# Substitutions in a minibinder against a TrmB N-terminal domain-containing protein

The target was the transcription regulator TrmB N-terminal domain-containing protein from Rhizobacter sp. Root404.

Target sequence: MAALPMHEPLSDDLRRFILTSVPSVPYLEAILQFHAPPRAPRSAASLAAVLYIGESAAQALITALAVAGIVRKLPHDAEDRHEYAPADPAMAAMIDRLVRAYTSDLVGVTRLIHDATQRSAQRFSDAFKFGKGS

Starting binder: SKKKIIKLFRVFRVSAYFENENIIEILKNIAKEDDEDDEDAEEVVELLIKLVEEGNDDYEELFDLVDELLSQ

Predicted starting complex, target first:
């Protein structure tokens, strides 16, 4: 029987990419929707429907992905659609690795993002408390 | 089925992040998809509803359950 990889630990550079460049699970899920074959262009409405979120939330995700250079707005498109179009090959390669890691270890990648979100909230609270003290 | 469990988990994490008021209805509708009897999916849905109703962002029990169900 061919040995399939078990849950491998995330490589250090992929883990760092997730922690620095993937701010939330909805952001990750939006990447996956644009990345999925056939790489179909998506509007805020179609993304909202697939992710079960409101259109304004979906538009915010699309805007963030466009700013990050992961999706590109279609020119002259009546539906204001975007498509998967990473700005450089290093980004494209890292996202391919992210998609594979998420597919093979859904819970582990989710836990990583969830724990990082809670740590950021705690650091913000601590910073606010110290900044407020005289 | 694993497919339904994955969908429930992914939708929950996205919908909970945005505090979607309809999250429980959405999760129940997903559990009914394909007219399957799916005891594992129902177990996941029960836990998800509990987390929503309690306002509990400690997801370790959920992570363990989904990991267990996907490893079968």
């Amino acid at each position: 029987m061919a040995a399939l990889p078990m849950h491998e630990p995330l490589s250090d550079d992929l883990r760092r990419f997730i922690l620095t460049s993937v701010p939330s699970v909805p952001y990750l899920e939006a990447i996956l929707q644009f990345h999925a074959p056939p790489r179909a262009p998506r509007s805020a409405a179609s993304l909202a429907a697939v992710l079960y979120i409101g259109e304004s939330a979906a538009q915010a995700l699309i805007t963030a992905l466009a700013v990050a250079g992961i999706v590109r707005k279609l020119p002259h498109d009546a539906e204001d659609r975007h498509e998967y179009a990473p700005a450089d090959p290093a980004m494209a390669a890292m996202i391919d690795r992210l998609v594979r890691a998420y597919t093979s270890d859904l819970v582990g990648v989710t836990r990583l993002i969830h724990d990082a979100t809670q740590r950021s909230a705690q650091r913000f609270s601590d910073a606010f408390k110290f900044g407020k003290g005289s | 089925s694993k497919k339904k469990i994955i969908k429930l988990f992914r939708v929950f994490r996205v919908s909970a992040y945005f505090e979607n008021e309809n999250i429980i209805e959405i999760l129940k509708n997903i559990a009914k998809e394909d007219d399957e009897d799916d005891e594992d999916a129902e177990e996941v849905v029960e836990l998800l509803i509990k987390l929503v109703e309690e306002g509990n962002d400690d997801y370790e029990e959920l992570f363990d359950l989904v990991d267990e169900l996907l490893s079968q």

All structures and binding effects here were computed, and only experiments could confirm them.

## p.Glu33Asp

The first mutant shortened Glu33, a binder loop residue that grazed target Tyr52. It was predicted to bind about as well as the starting binder, which remained the working design. Aspartate made no lasting contact, so the original touch probably mattered little.

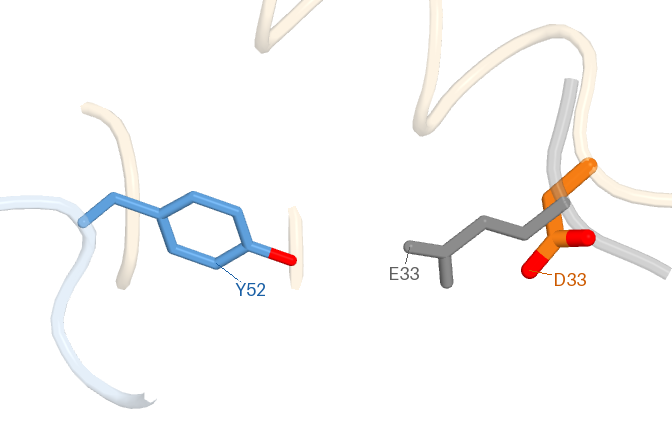
Binder p.Glu33Asp near target Tyr52, with the old side chain gray, the new one orange and the target blue. In every panel, a dashed line is a polar contact in that particular model; the text counts only contacts that most of the models share.

## p.Tyr17Ile

Tyr17, in the binder's first helix, rested against target Ser24 and Pro26. Isoleucine left predicted binding essentially unchanged and was not kept. It lost both contacts, suggesting that an aromatic ring here was dispensable.

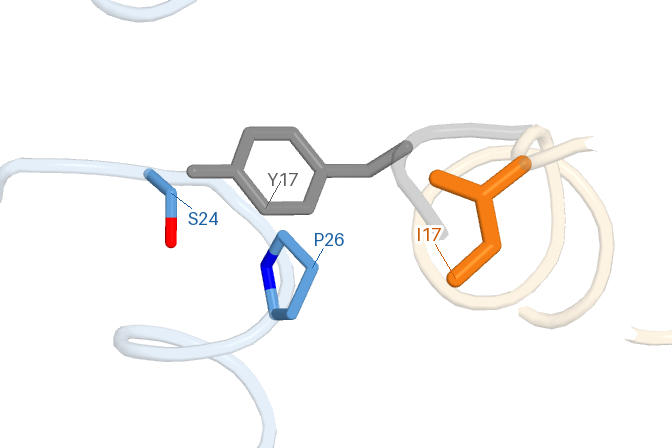
Binder p.Tyr17Ile with target Ser24 and Pro26.

## p.Ile30Val

In the binder's second helix, Ile30 lay against target Tyr52. The valine mutant was predicted to bind much like the working design and was set aside. The smaller side chain only brushed the ring, so close packing from this position seemed unnecessary.

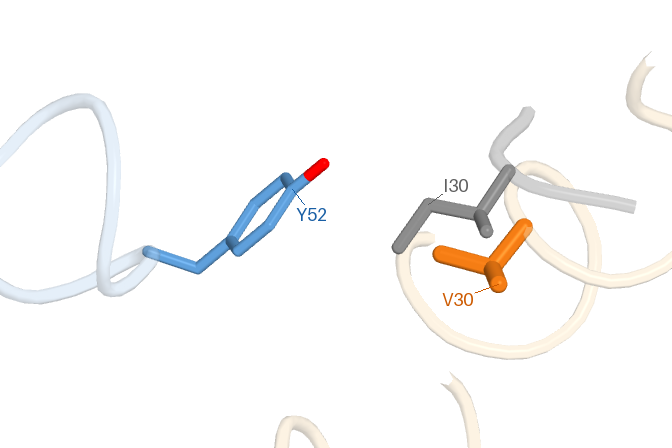
Binder p.Ile30Val beside target Tyr52.

## p.Phe9Ala

Phe9, in the binder's first helix, covered target Leu106, Val107 and Thr110. With alanine, the binder was predicted to bind far worse, and phenylalanine stayed. Only a glancing contact with Leu106 survived, and binder Phe63 also lost touch with Thr110. Removing the ring probably left a gap over this largely hydrophobic patch.

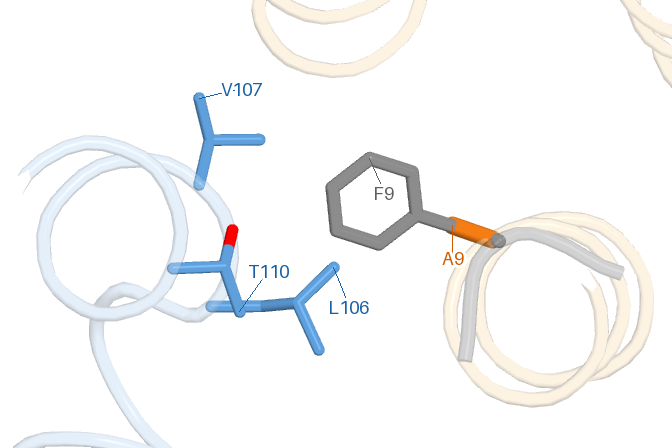
Binder p.Phe9Ala with target Leu106, Val107 and Thr110.

## p.Ile6Phe

One helical turn earlier, binder Ile6 also leaned on target Leu106. Phenylalanine here was predicted to bind much worse and was rejected. The ring still reached Leu106, while binder Asp57 lost a hydrogen bond to target Gln118. That bond had also vanished harmlessly with p.Ile30Val, so the contacts did not explain the drop; excess bulk was one possibility.

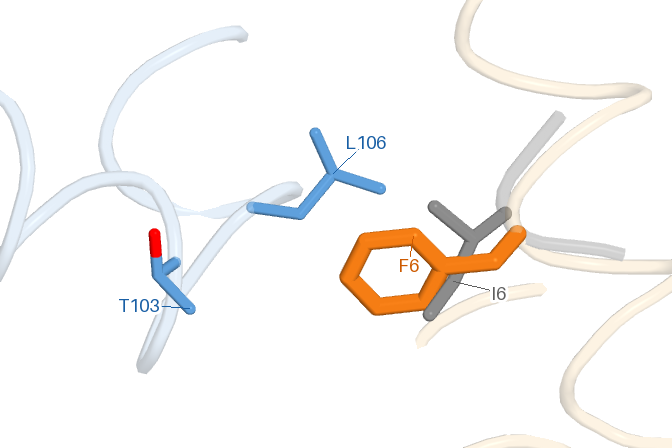
Binder p.Ile6Phe with target Thr103 and Leu106.

## p.Ile30Leu

This mutant replaced binder Ile30, which lay against target Tyr52, with its isomer leucine. It was predicted to bind better and became the working design. Leu30 only skimmed Tyr52. Elsewhere, binder Arg10 gained a hydrogen bond to target Tyr102, and binder Arg13 took over from it in packing against target Glu29. The benefit was probably indirect, perhaps because leucine suits a helix better than beta-branched isoleucine or valine.

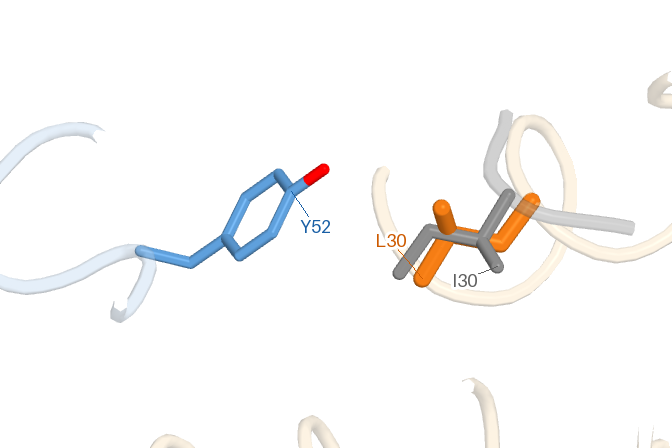
Binder p.Ile30Leu beside target Tyr52.

## p.Asp58His

Asp58 sat in a binder loop without any persistent target contact. A far worse binding prediction followed its replacement by histidine, so aspartate was retained. His58 made no lasting contact either, but neighbouring binder Asp57 lost its backbone hydrogen bond to target His114 and a hydrogen bond to target Gln118. Binder Arg13 also stopped packing against target Glu29. Asp58 may have held the loop in a shape that presented Asp57 to the target.

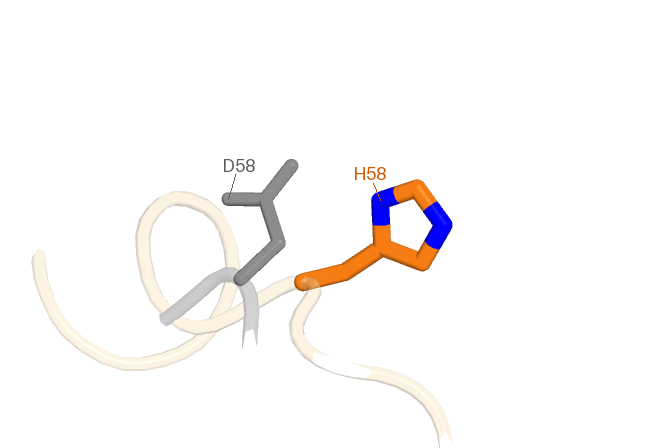
Binder p.Asp58His, with no target residue near enough to be drawn.

## p.Arg10Lys

Arg10, in the binder's first helix, formed a salt bridge with target Glu29, hydrogen-bonded to target Tyr102, and lay along that residue and Leu106. The lysine mutant was predicted to bind better and was carried forward. Lys10 kept the packing against Tyr102 and Leu106 but made neither polar interaction, so the contacts offered no clear explanation. A slimmer side chain may have fitted more easily while binder Arg13 sat one turn away.

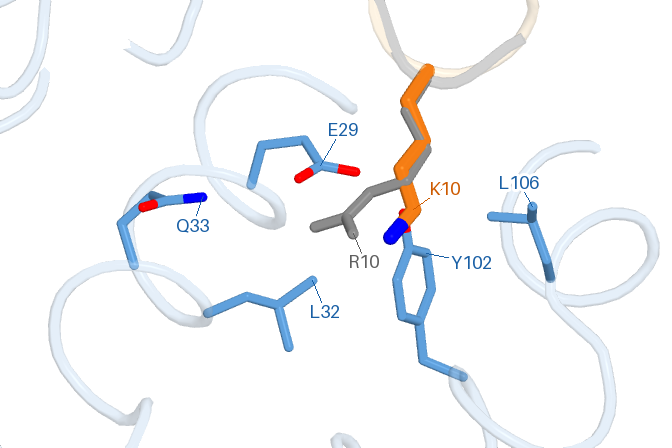
Binder p.Arg10Lys among target Glu29, Leu32, Gln33, Tyr102 and Leu106.

## p.Arg13Met

In the working design, first-helix binder residue Arg13 touched target Val25, Glu29 and Thr110, with a salt bridge to Glu29 and hydrogen bonds to target Tyr102 and Thr110. Methionine was predicted to bind better, and this mutant became the working design.

Met13 nestled against target Val25, Thr110 and His114. Binder Lys10 now reached Glu29 and formed the salt bridge, although binder Phe9 lost contact with target Val107. A flexible, nonpolar side chain probably suited this site because it could be buried without a charge, while leaving Glu29 available to position 10.

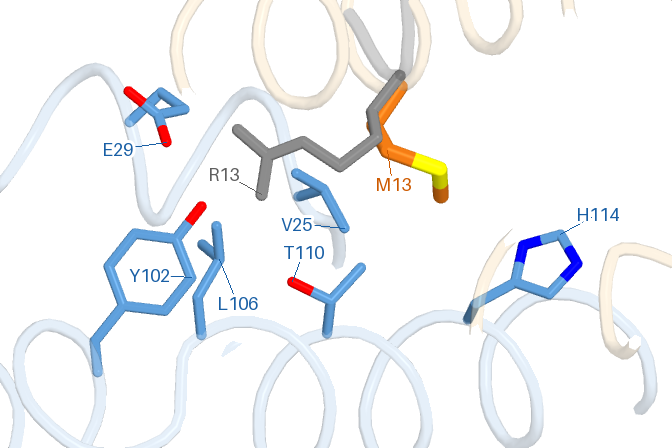
Binder p.Arg13Met among target Val25, Glu29, Tyr102, Leu106, Thr110 and His114.

## p.Leu30Gln

Binder Leu30 made only slight contact with target Tyr52. Glutamine brought no appreciable change in predicted binding, and leucine stayed. Gln30 hydrogen-bonded to Tyr52, and binder Asp67 came against target His7, without a net benefit. Glutamine, like leucine, is comfortable in helices, which fitted the idea that this position acted through the binder's fold.

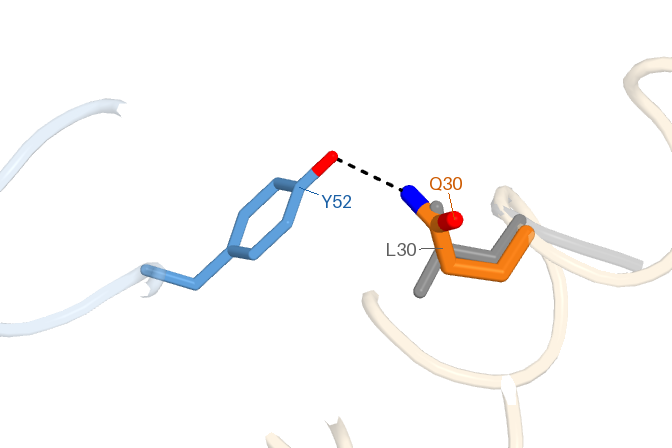
Binder p.Leu30Gln beside target Tyr52.

## p.Glu19His

Glu19, in the loop after the binder's first helix, had no stable partner on the target. The histidine mutant was predicted to bind about equally well and was not adopted. His19 found no partner either, consistent with a position outside the interface.

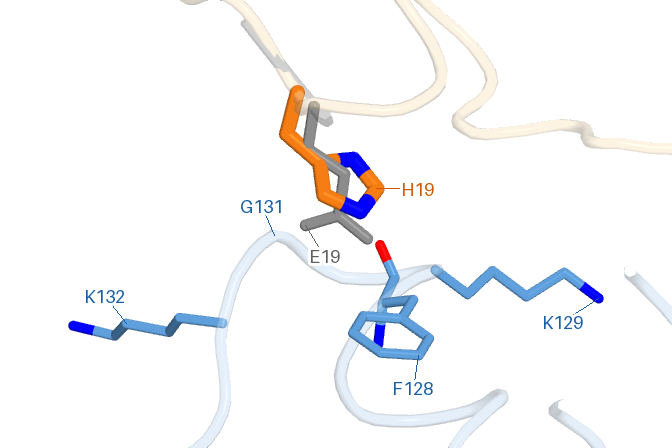
Binder p.Glu19His near target Phe128, Lys129, Gly131 and Lys132.

## p.Ser71Asp

Near the end of the binder's fourth helix, Ser71 had no regular contact with the target. Predicted binding held level with aspartate, so the working design stood. Asp71 just reached target His7, apparently too lightly to matter.

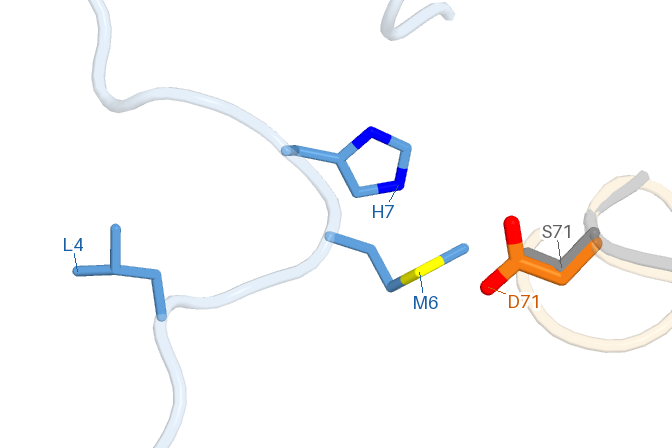
Binder p.Ser71Asp near target Leu4, Met6 and His7.

## p.Ile6Glu

Here binder Ile6, still against target Leu106, became glutamate. The mutant was predicted to bind comparably, and isoleucine was retained. Glu6 kept the contact, presumably through its methylene groups. Together with the phenylalanine result, this suggested that the position tolerated charge more readily than a bulky ring, though the two were tested in different backgrounds.

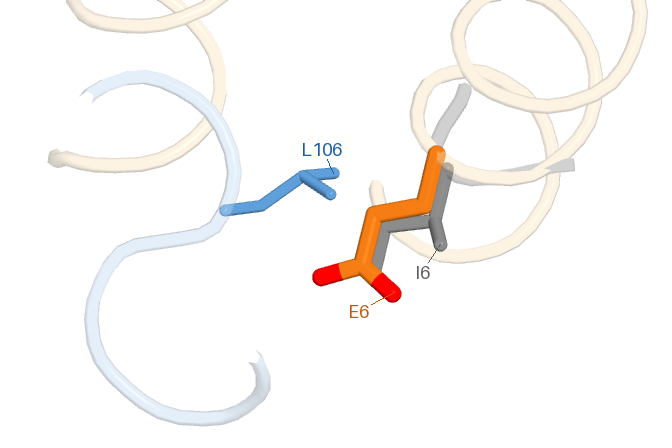
Binder p.Ile6Glu against target Leu106.

## p.Glu33Asp revisited

Binder Glu33 still grazed target Tyr52 when aspartate was tried in the updated working design. Predicted binding was neither better nor worse, and the substitution was dropped. As before, the shorter side chain lost a contact that seemed to contribute little.

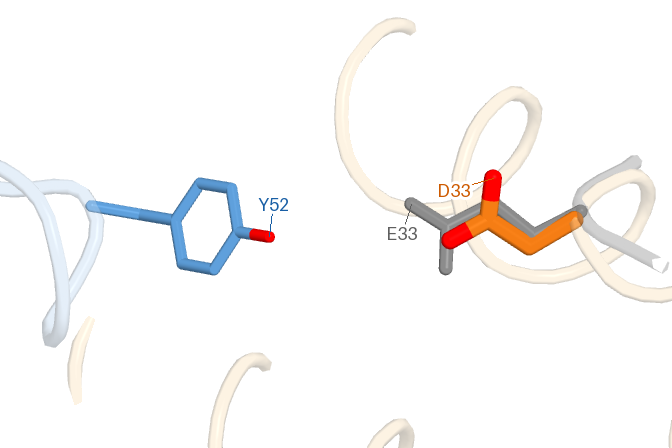
Binder p.Glu33Asp near target Tyr52 in the updated background.

## p.Lys7Arg

Lys7, in the binder's first helix, lay across target Tyr52. Arginine was predicted to bind no differently and was not taken forward. Arg7 made a hydrogen bond to Tyr52 in place of the packing. That packing had come and gone across mutants with better, worse and unchanged predictions, so it was probably incidental.

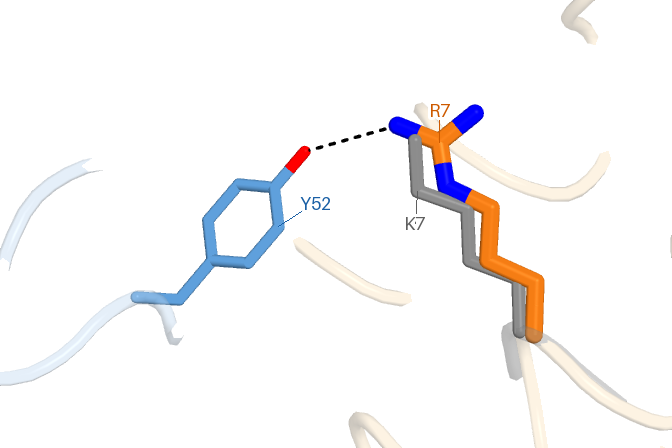
Binder p.Lys7Arg beside target Tyr52.

## p.Lys10Arg

Binder Lys10, now salt-bridged to target Glu29 and lying against it, Tyr102 and Leu106, was changed back to arginine. The two versions were predicted to bind similarly, and lysine stayed. Arg10 reproduced all these interactions. Lysine's earlier advantage therefore seemed to depend on having arginine at binder position 13; beside methionine, either basic residue served.

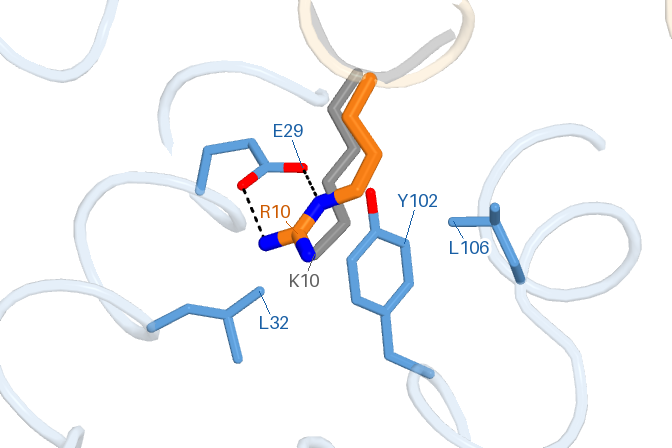
Binder p.Lys10Arg among target Glu29, Leu32, Tyr102 and Leu106.

## p.Ser15Ala

Ser15, in the binder's first helix, lightly touched target Tyr52. With alanine, the binding prediction hardly moved, and serine was kept. The contact disappeared, suggesting that the hydroxyl added little.

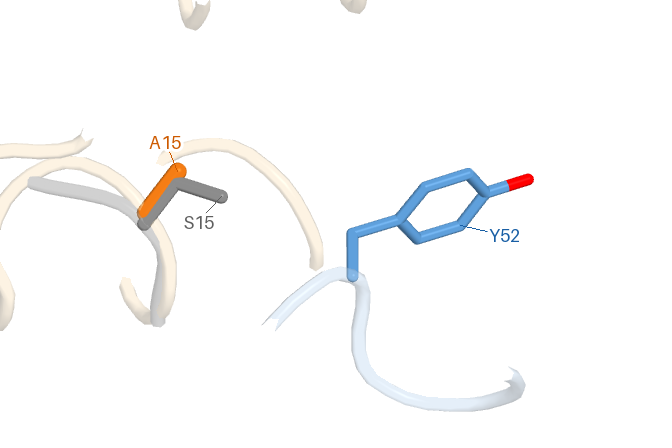
Binder p.Ser15Ala near target Tyr52.

## The final design

The best design carried p.Arg10Lys + p.Arg13Met + p.Ile30Leu. It was predicted to bind far better than the starting binder, with a confidently modelled interface.

Final binder: SKKKIIKLFKVFMVSAYFENENIIEILKNLAKEDDEDDEDAEEVVELLIKLVEEGNDDYEELFDLVDELLSQ

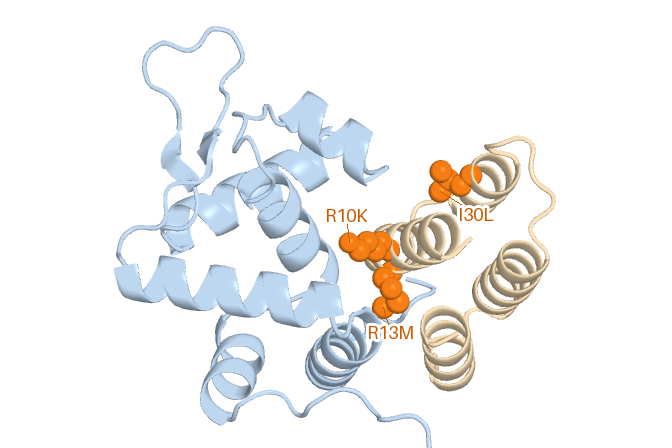
The final complex, with the target pale blue, the binder pale orange and side chains that differ from the start as orange spheres.

## What the predictions favored

The predictions favored a first binder helix with a large hydrophobic side chain, Phe9, over target Leu106 and Thr110, and nonpolar Met13 against target Val25, Thr110 and His114. Alongside Met13, either lysine or arginine at binder position 10 could pair with target Glu29. Leucine or glutamine suited binder position 30, while changes to the contacts around target Tyr52 generally made little difference.

Other modelled contacts were never tested by substitution. Binder Val14 and Phe18 covered target Pro26, binder Asp57 hydrogen-bonded to target His114 and Gln118, binder Phe63 spanned target Val107, Thr110, Arg111 and His114, and binder Glu60 and Asp64 formed salt bridges with target Arg111.

In the binder, the predictions argued against shrinking Phe9 to alanine, putting a bulky ring at position 6, or pairing arginines at positions 10 and 13. They also favored keeping Asp58, which appeared to support the interface without touching the target.